The target was a DUF1798 domain-containing protein from Staphylococcus.

Target sequence: MDTMLINDLINELHTIEDRYNIVKNSETNYDFYEVVYPYSQAIDTKLENLIKLKPQIIQLSYMNANKFDLLIKSYKELSVDCHFYRTSKKLFNEKLKAVNYDLNYIYQTIEG

Starting nanobody, numbered sequentially: QVQLVESGGGLVQAGGSLRLSCAVSGRTSSIASFGWFRQAPGKEREFVAGILRAPDLTYVADSAKGRFTISRDNAKNSVYLQMDSLKPEDTALYYCAASNTLNLKELAPPENYKYWGQGTQVTVSS

Modelled complex:
Amino acid sequence: MDTMLINDLINELHTIEDRYNIVKNSETNYDFYEVVYPYSQAIDTKLENLIKLKPQIIQLSYMNANKFDLLIKSYKELSVDCHFYRTSKKLFNEKLKAVNYDLNYIYQTIEG
Amino acid sequence: QVQLVESGGGLVQAGGSLRLSCAVSGRTSSIASFGWFRQAPGKEREFVAGILRAPDLTYVADSAKGRFTISRDNAKNSVYLQMDSLKPEDTALYYCAASNTLNLKELAPPENYKYWGQGTQVTVSS
Repeated sequence: MDTMLINDLINELHTIEDRYNIVKNSETNYDFYEVVYPYSQAIDTKLENLIKLKPQIIQLSYMNANKFDLLIKSYKELSVDCHFYRTSKKLFNEKLKAVNYDLNYIYQTIEG
Repeated sequence: QVQLVESGGGLVQAGGSLRLSCAVSGRTSSIASFGWFRQAPGKEREFVAGILRAPDLTYVADSAKGRFTISRDNAKNSVYLQMDSLKPEDTALYYCAASNTLNLKELAPPENYKYWGQGTQVTVSS
């Protein structure tokens, strides 16, 4: 199972978090068509590749189909929500931590 | 509370190149974008190029397209303007500026920038 994709998605969470911090500190939103839409499309493509690994990932001890589906949904939501000032800091950070935890679990378990 | 200090200007022959640097310091957390402007004697301040902070998405004035490149180095807190194929009409005082806008099209009007450097002179001889 290729861990490069999973590591890429982990590293991309730093971009997501950085964009959110810029939004909250500048009190402005990114432009949807120039920034948000192209970014979300790029993330969706990466997630489609991760979905191809679902049968293997759900066999891991602390994974299942429901957890995997939530991981995908949450990552998609983060990739959009990080661009808007109205996104709750608490809810955004909780979701970011959960996604980061799940991806690192998958990465470490496959590596080890 | 944001300071911008330009450097890298000088005298260069037509067809030559220069790289301008802008050192950014102070309380930068609200800064979302940077721009380079220029002003020749007797002329209005003119937009040259702008860049958003993450992603480093750029917008370049038509007069500079294909010749000038704006970039950033976050680790060095610096913004750069690489100027190639310089022409005598590029002779001007070049300013770095900072704004809180995340909209590419809002990078061109100088009134959208809250912080300005003092400028660095570029002189292009024929």

All structures and binding outcomes described here were computed, not measured.

The first candidate carried N103K in CDR3 and was a better predicted binder. N103 had only grazed target D31, whereas the lysine hydrogen-bonded to the backbone of target N29, probably helped by its longer reach. Binder L104 also gained a backbone hydrogen bond to target E34. This candidate became the parent, the design on which further edits were made.

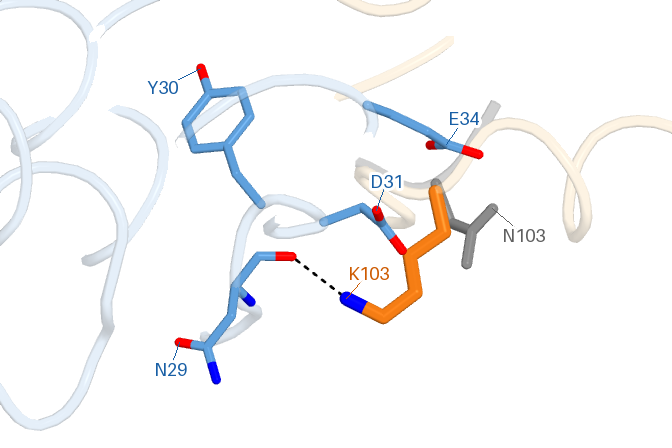
N103K is shown with the old side chain in gray, the new one in orange, and target N29, Y30, D31 and E34 in blue. Throughout, dashed lines are the polar contacts of just the one model drawn; the text goes by what most predictions agree on, which may be fewer bonds.

N100R, also in CDR3, was predicted to be tolerated, with no clear gain. Light contact with target S26 and T28 gave way to a hydrogen bond from the arginine's backbone to T28. The parent was retained.

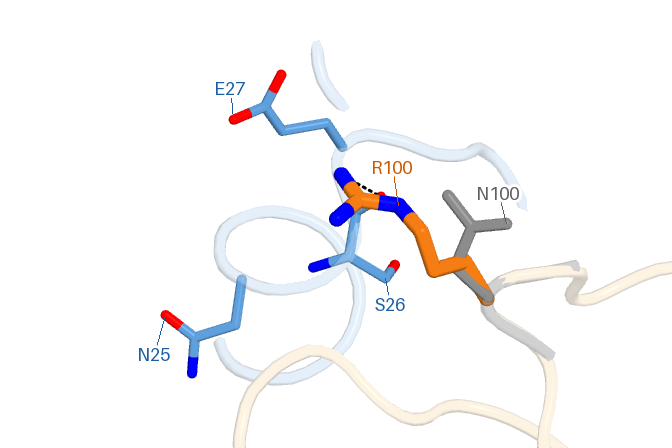
N100R is shown beside target N25, S26 and E27.

With A54L in CDR2, the modelled interaction became much stronger. Leucine kept alanine's backbone hydrogen bond to target Y30 and added packing against D18, R19 and I22, suggesting that it covered nonpolar helix surface beyond a methyl group's reach. Elsewhere, binder L102 gained packing against target V23, while binder R53 lost a backbone hydrogen bond to target Y30. The edit was carried forward.

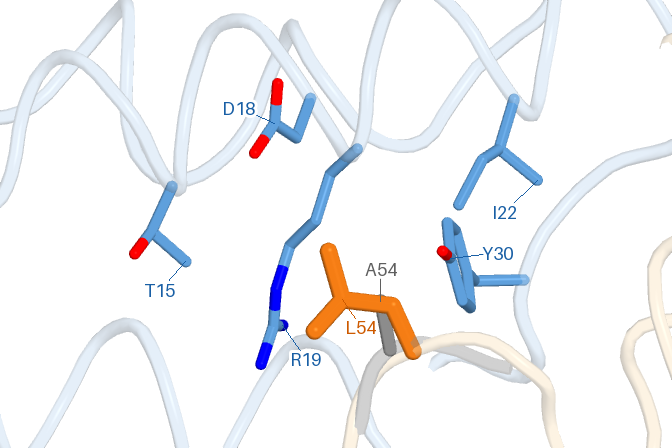
A54L is shown with target T15, D18, R19, I22 and Y30.

The CDR3 edit L102R was predicted to be severely damaging and was discarded. In the parent, L102 nestled among target I22, V23, T28, N29 and Y30. The candidate could not be placed reliably on the target, so its contacts were unknown, but a long, charged side chain plausibly suited this partly hydrophobic site poorly.

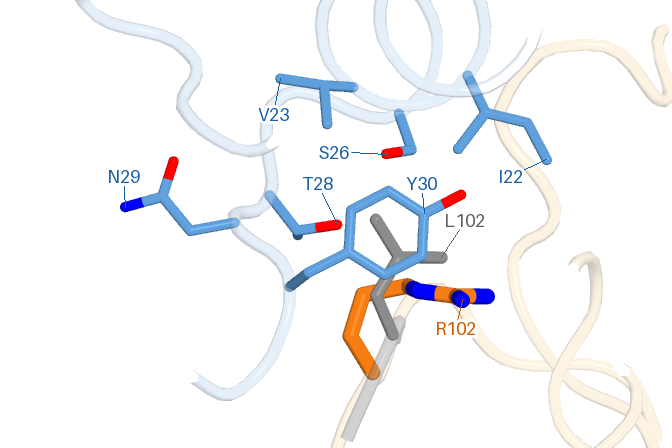
L102R is shown with target I22, V23, S26, T28, N29 and Y30.

For S29A in CDR1, the predicted effect was neutral. Alanine lay against target N25 as serine had, implying that the hydroxyl contributed little. Binder K103 gained packing against target D31, but the parent stayed in place.

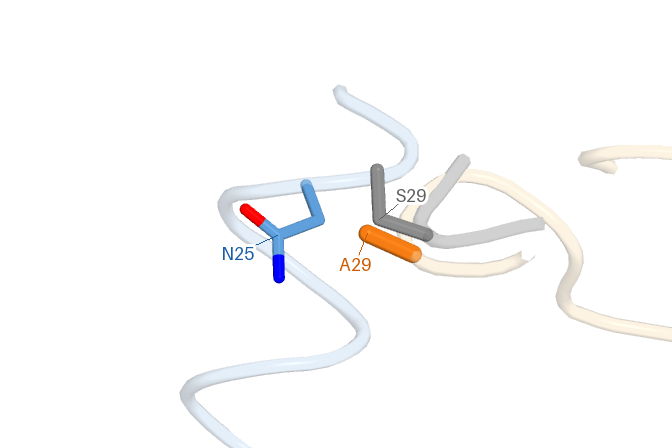
S29A is shown next to target N25.

N100R, retried on the parent containing L54, left predicted binding about the same. Both asparagine and arginine rested against target S26 and hydrogen-bonded to its backbone. The additional bond from the arginine's backbone to target T28 brought no evident benefit, and the edit was not kept.

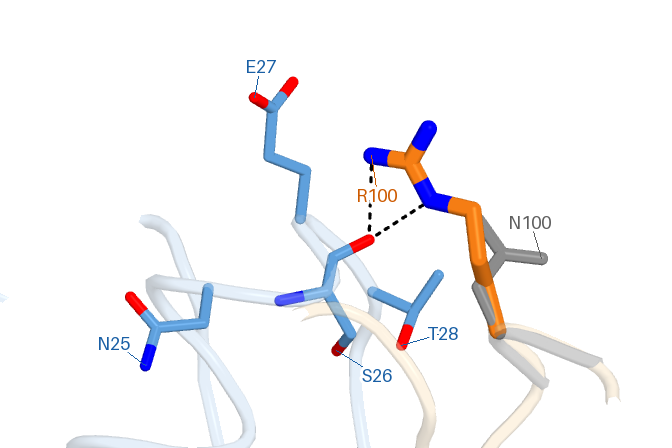
N100R is shown with target N25, S26, E27 and T28.

A candidate combining R53Q and L54F in CDR2 was predicted to bind far worse and was dropped. Position 53 exchanged packing against target I22 for a backbone hydrogen bond to Y30. F54 retained the contacts with target D18, I22 and Y30, but met R19 through a backbone hydrogen bond instead of packing, and binder P55 lost its packing against target V35. The added hydrogen bonds apparently did not offset the lost packing, although neither edit could be blamed individually.

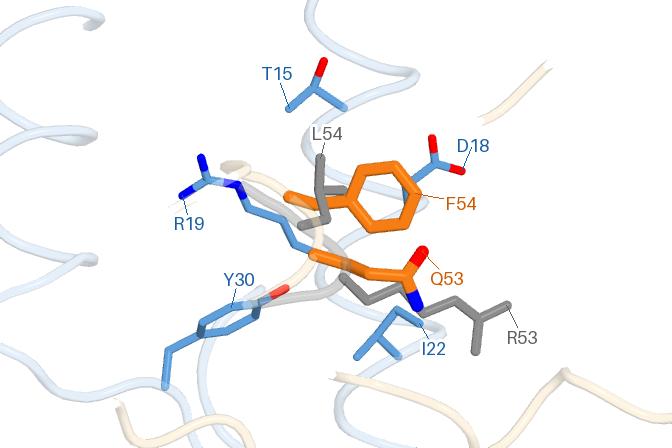
R53Q and L54F are shown with target T15, D18, R19, I22 and Y30.

Together, the CDR1 edits S29T and A32W had a strongly negative predicted effect. In the parent, S29 lay against target N25, and A32 brushed target I22 and S26; the candidate gave no dependable model of the complex. Tryptophan may have been too bulky so close to the helix, but the edits were not tested separately. Neither was kept.

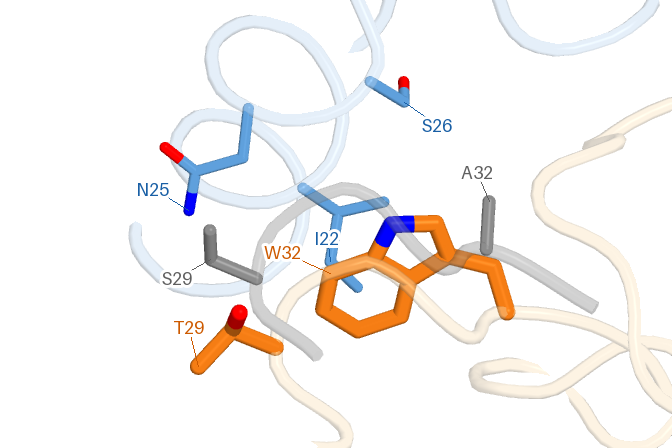
S29T and A32W are shown near target I22, N25 and S26.

Pairing L57H in CDR2 with L102V in CDR3 gave a poorer predicted binder. Histidine, like leucine, only skimmed target E34 and V35. Valine kept the packing against target T28 and Y30 but lost that against I22, V23 and N29, and binder K103 lost its hydrogen bond to the N29 backbone. These changes suggested that valine was too short, though a contribution from L57H could not be excluded. The parent was unchanged.

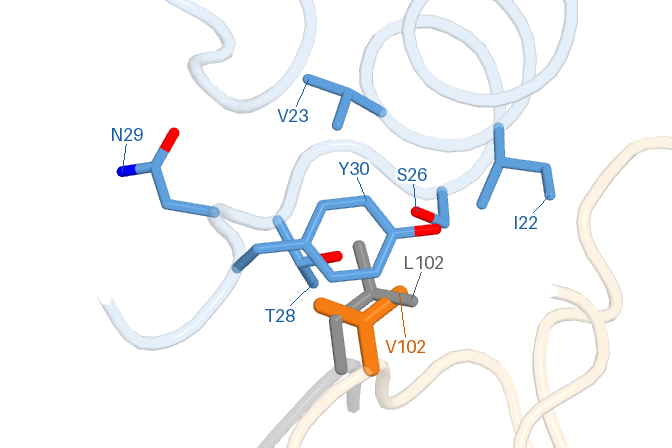
L102V is shown among target I22, V23, S26, T28, N29 and Y30.

With L102F, the modelled interaction became much weaker, and the edit was rejected. No reliable binding geometry emerged to compare with leucine's fit between the target helix and loop. Hydrophobicity alone thus seemed insufficient, perhaps because a rigid aromatic ring could not fit where leucine did.

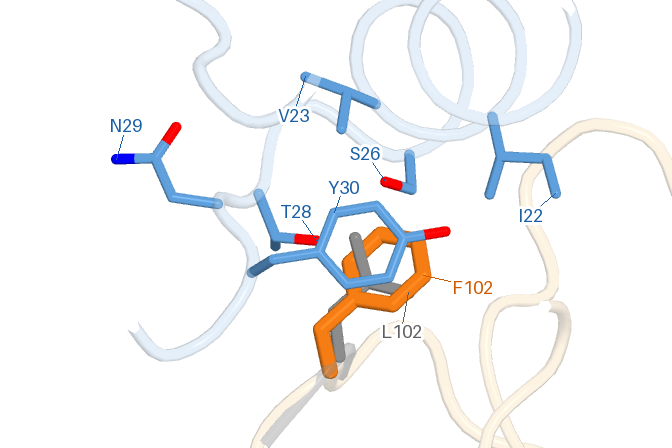
L102F is shown with target I22, V23, S26, T28, N29 and Y30.

The combination of S29A and N100R was predicted to bind about as well as the parent. A29 preserved the contact with target N25. R100 kept the hydrogen bond to the backbone of target S26 and bonded through its own backbone to T28, but no longer packed against S26. The pair was not adopted.

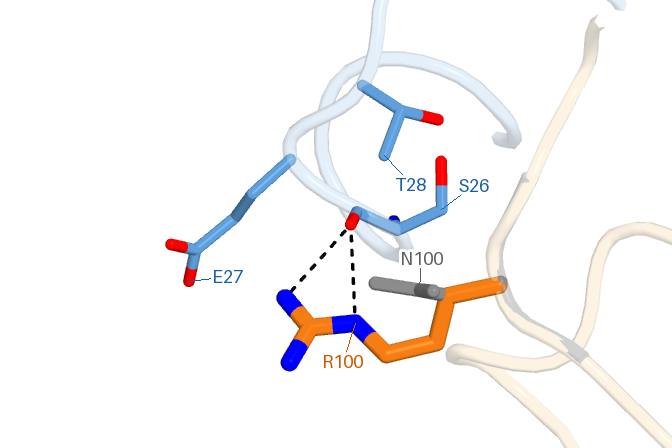
N100R is shown beside target S26, E27 and T28.

S29K with L54I was predicted to be tolerated but did not displace the parent. Lysine, like serine, lay against target N25. Isoleucine kept the packing against target D18 and the backbone hydrogen bond to Y30, while giving up packing against R19 and I22. The contacts did not explain why this loss cost so little.

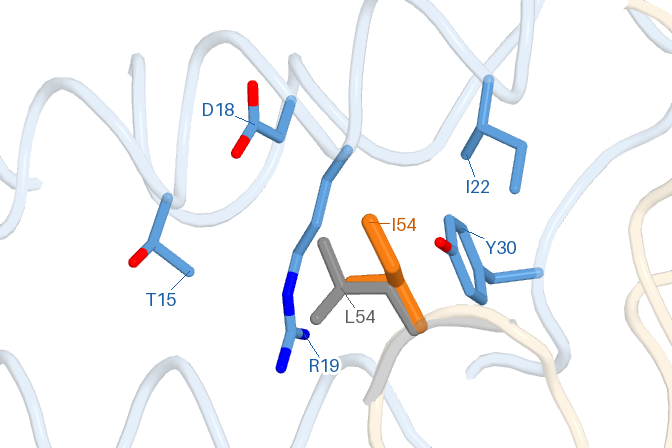
L54I is shown with target T15, D18, R19, I22 and Y30.

S29A and A32G together were predicted to be advantageous, and this candidate became the parent. A29 still met target N25, while G32 kept a faint contact with target I22 and lost alanine's with S26. The new contacts arose in CDR3: K103 packed against target D31, and K105 formed a salt bridge with D31 and a backbone hydrogen bond to target E34. Because S29A alone had been neutral on the same parent, the improvement appeared to depend on A32G. Glycine's small size or flexibility may have let the binder settle differently.

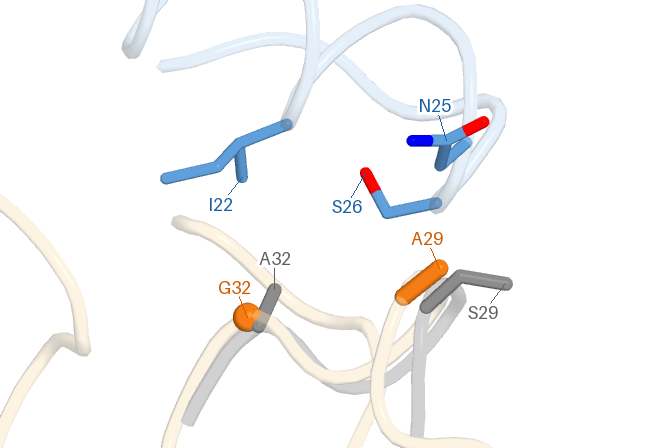
S29A and A32G are shown with target I22, N25 and S26.

Adding I31V in CDR1 along with N100R made no appreciable difference to predicted binding. Valine, like isoleucine, made only glancing contact with target I22. Arginine stayed against target S26 but lacked asparagine's hydrogen bond to its backbone. Neither edit was carried forward.

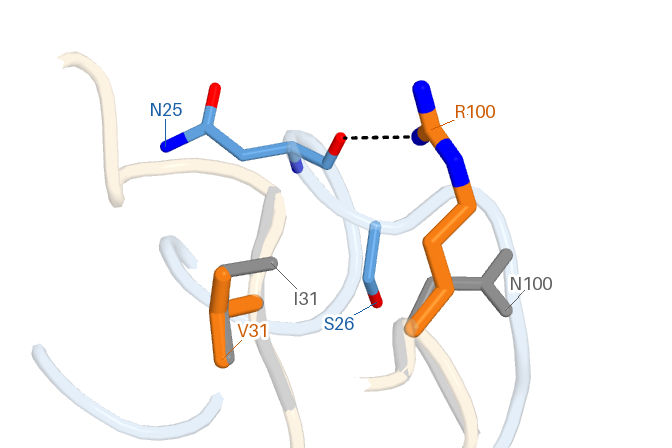
I31V and N100R are shown with target N25 and S26.

The candidate bearing N100R and P109K, both in CDR3, was a far poorer predicted binder and was set aside. In the parent, N100 engaged target S26, whereas P109 had no consistent target contact. The candidate's placement was too uncertain to assign contacts. Since proline restricts the backbone, its replacement may have disturbed the shape of CDR3.

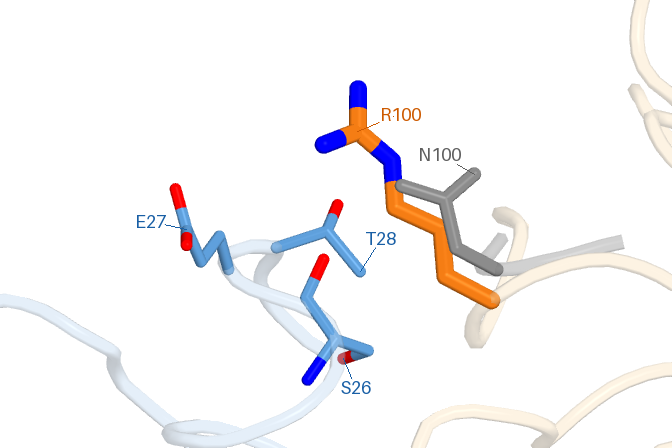
N100R is shown with target S26, E27 and T28, with the candidate overlaid on the parent's pose.

N100R alone on the same parent had a neutral predicted effect and was not kept. Arginine retained the hydrogen bond to the backbone of target S26 without asparagine's packing. This result implicated P109K, alone or in combination, in the preceding loss.

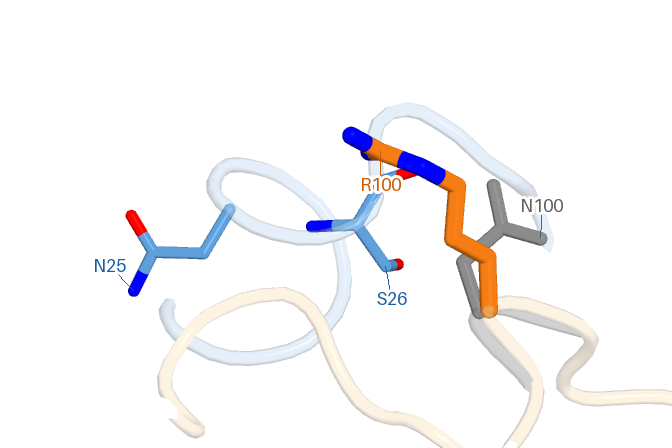
N100R is shown next to target N25 and S26.

The best design carried S29A, A32G, A54L and N103K. It was predicted to bind far better than the starting nanobody, and its interface was modelled with confidence.

Final sequence: QVQLVESGGGLVQAGGSLRLSCAVSGRTASIGSFGWFRQAPGKEREFVAGILRLPDLTYVADSAKGRFTISRDNAKNSVYLQMDSLKPEDTALYYCAASNTLKLKELAPPENYKYWGQGTQVTVSS

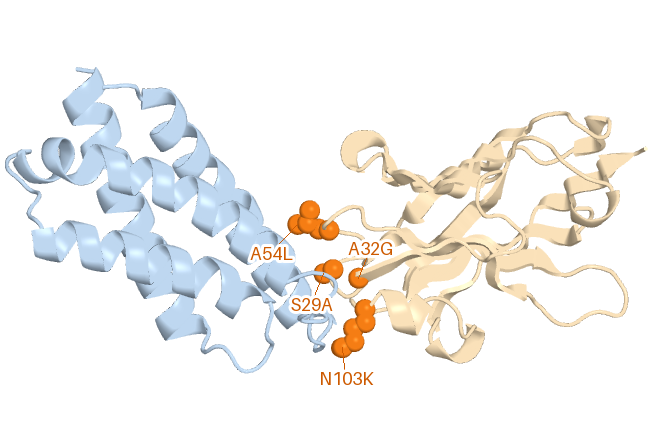
The final complex is shown with the target in pale blue, the binder in pale orange, and side chains that differ from the start as orange spheres.

Overall, the predictions favored aliphatic side chains at binder positions 54 and 102. At 54, leucine covered target D18, R19 and I22, flanked by binder R53 and P55, and isoleucine was tolerated alongside S29K. At 102, leucine spanned target I22, V23 and T28 to Y30, and every candidate replacing it fared worse. The favored design also placed lysines at 103 and 105 by the target loop around N29 and acidic D31, L104 against target E34, and glycine at 32. Binder positions 29 and 100 were more permissive. The predictions argued against charged or aromatic residues at 102, and against the pairs R53Q with L54F, S29T with A32W, L57H with L102V, and N100R with P109K.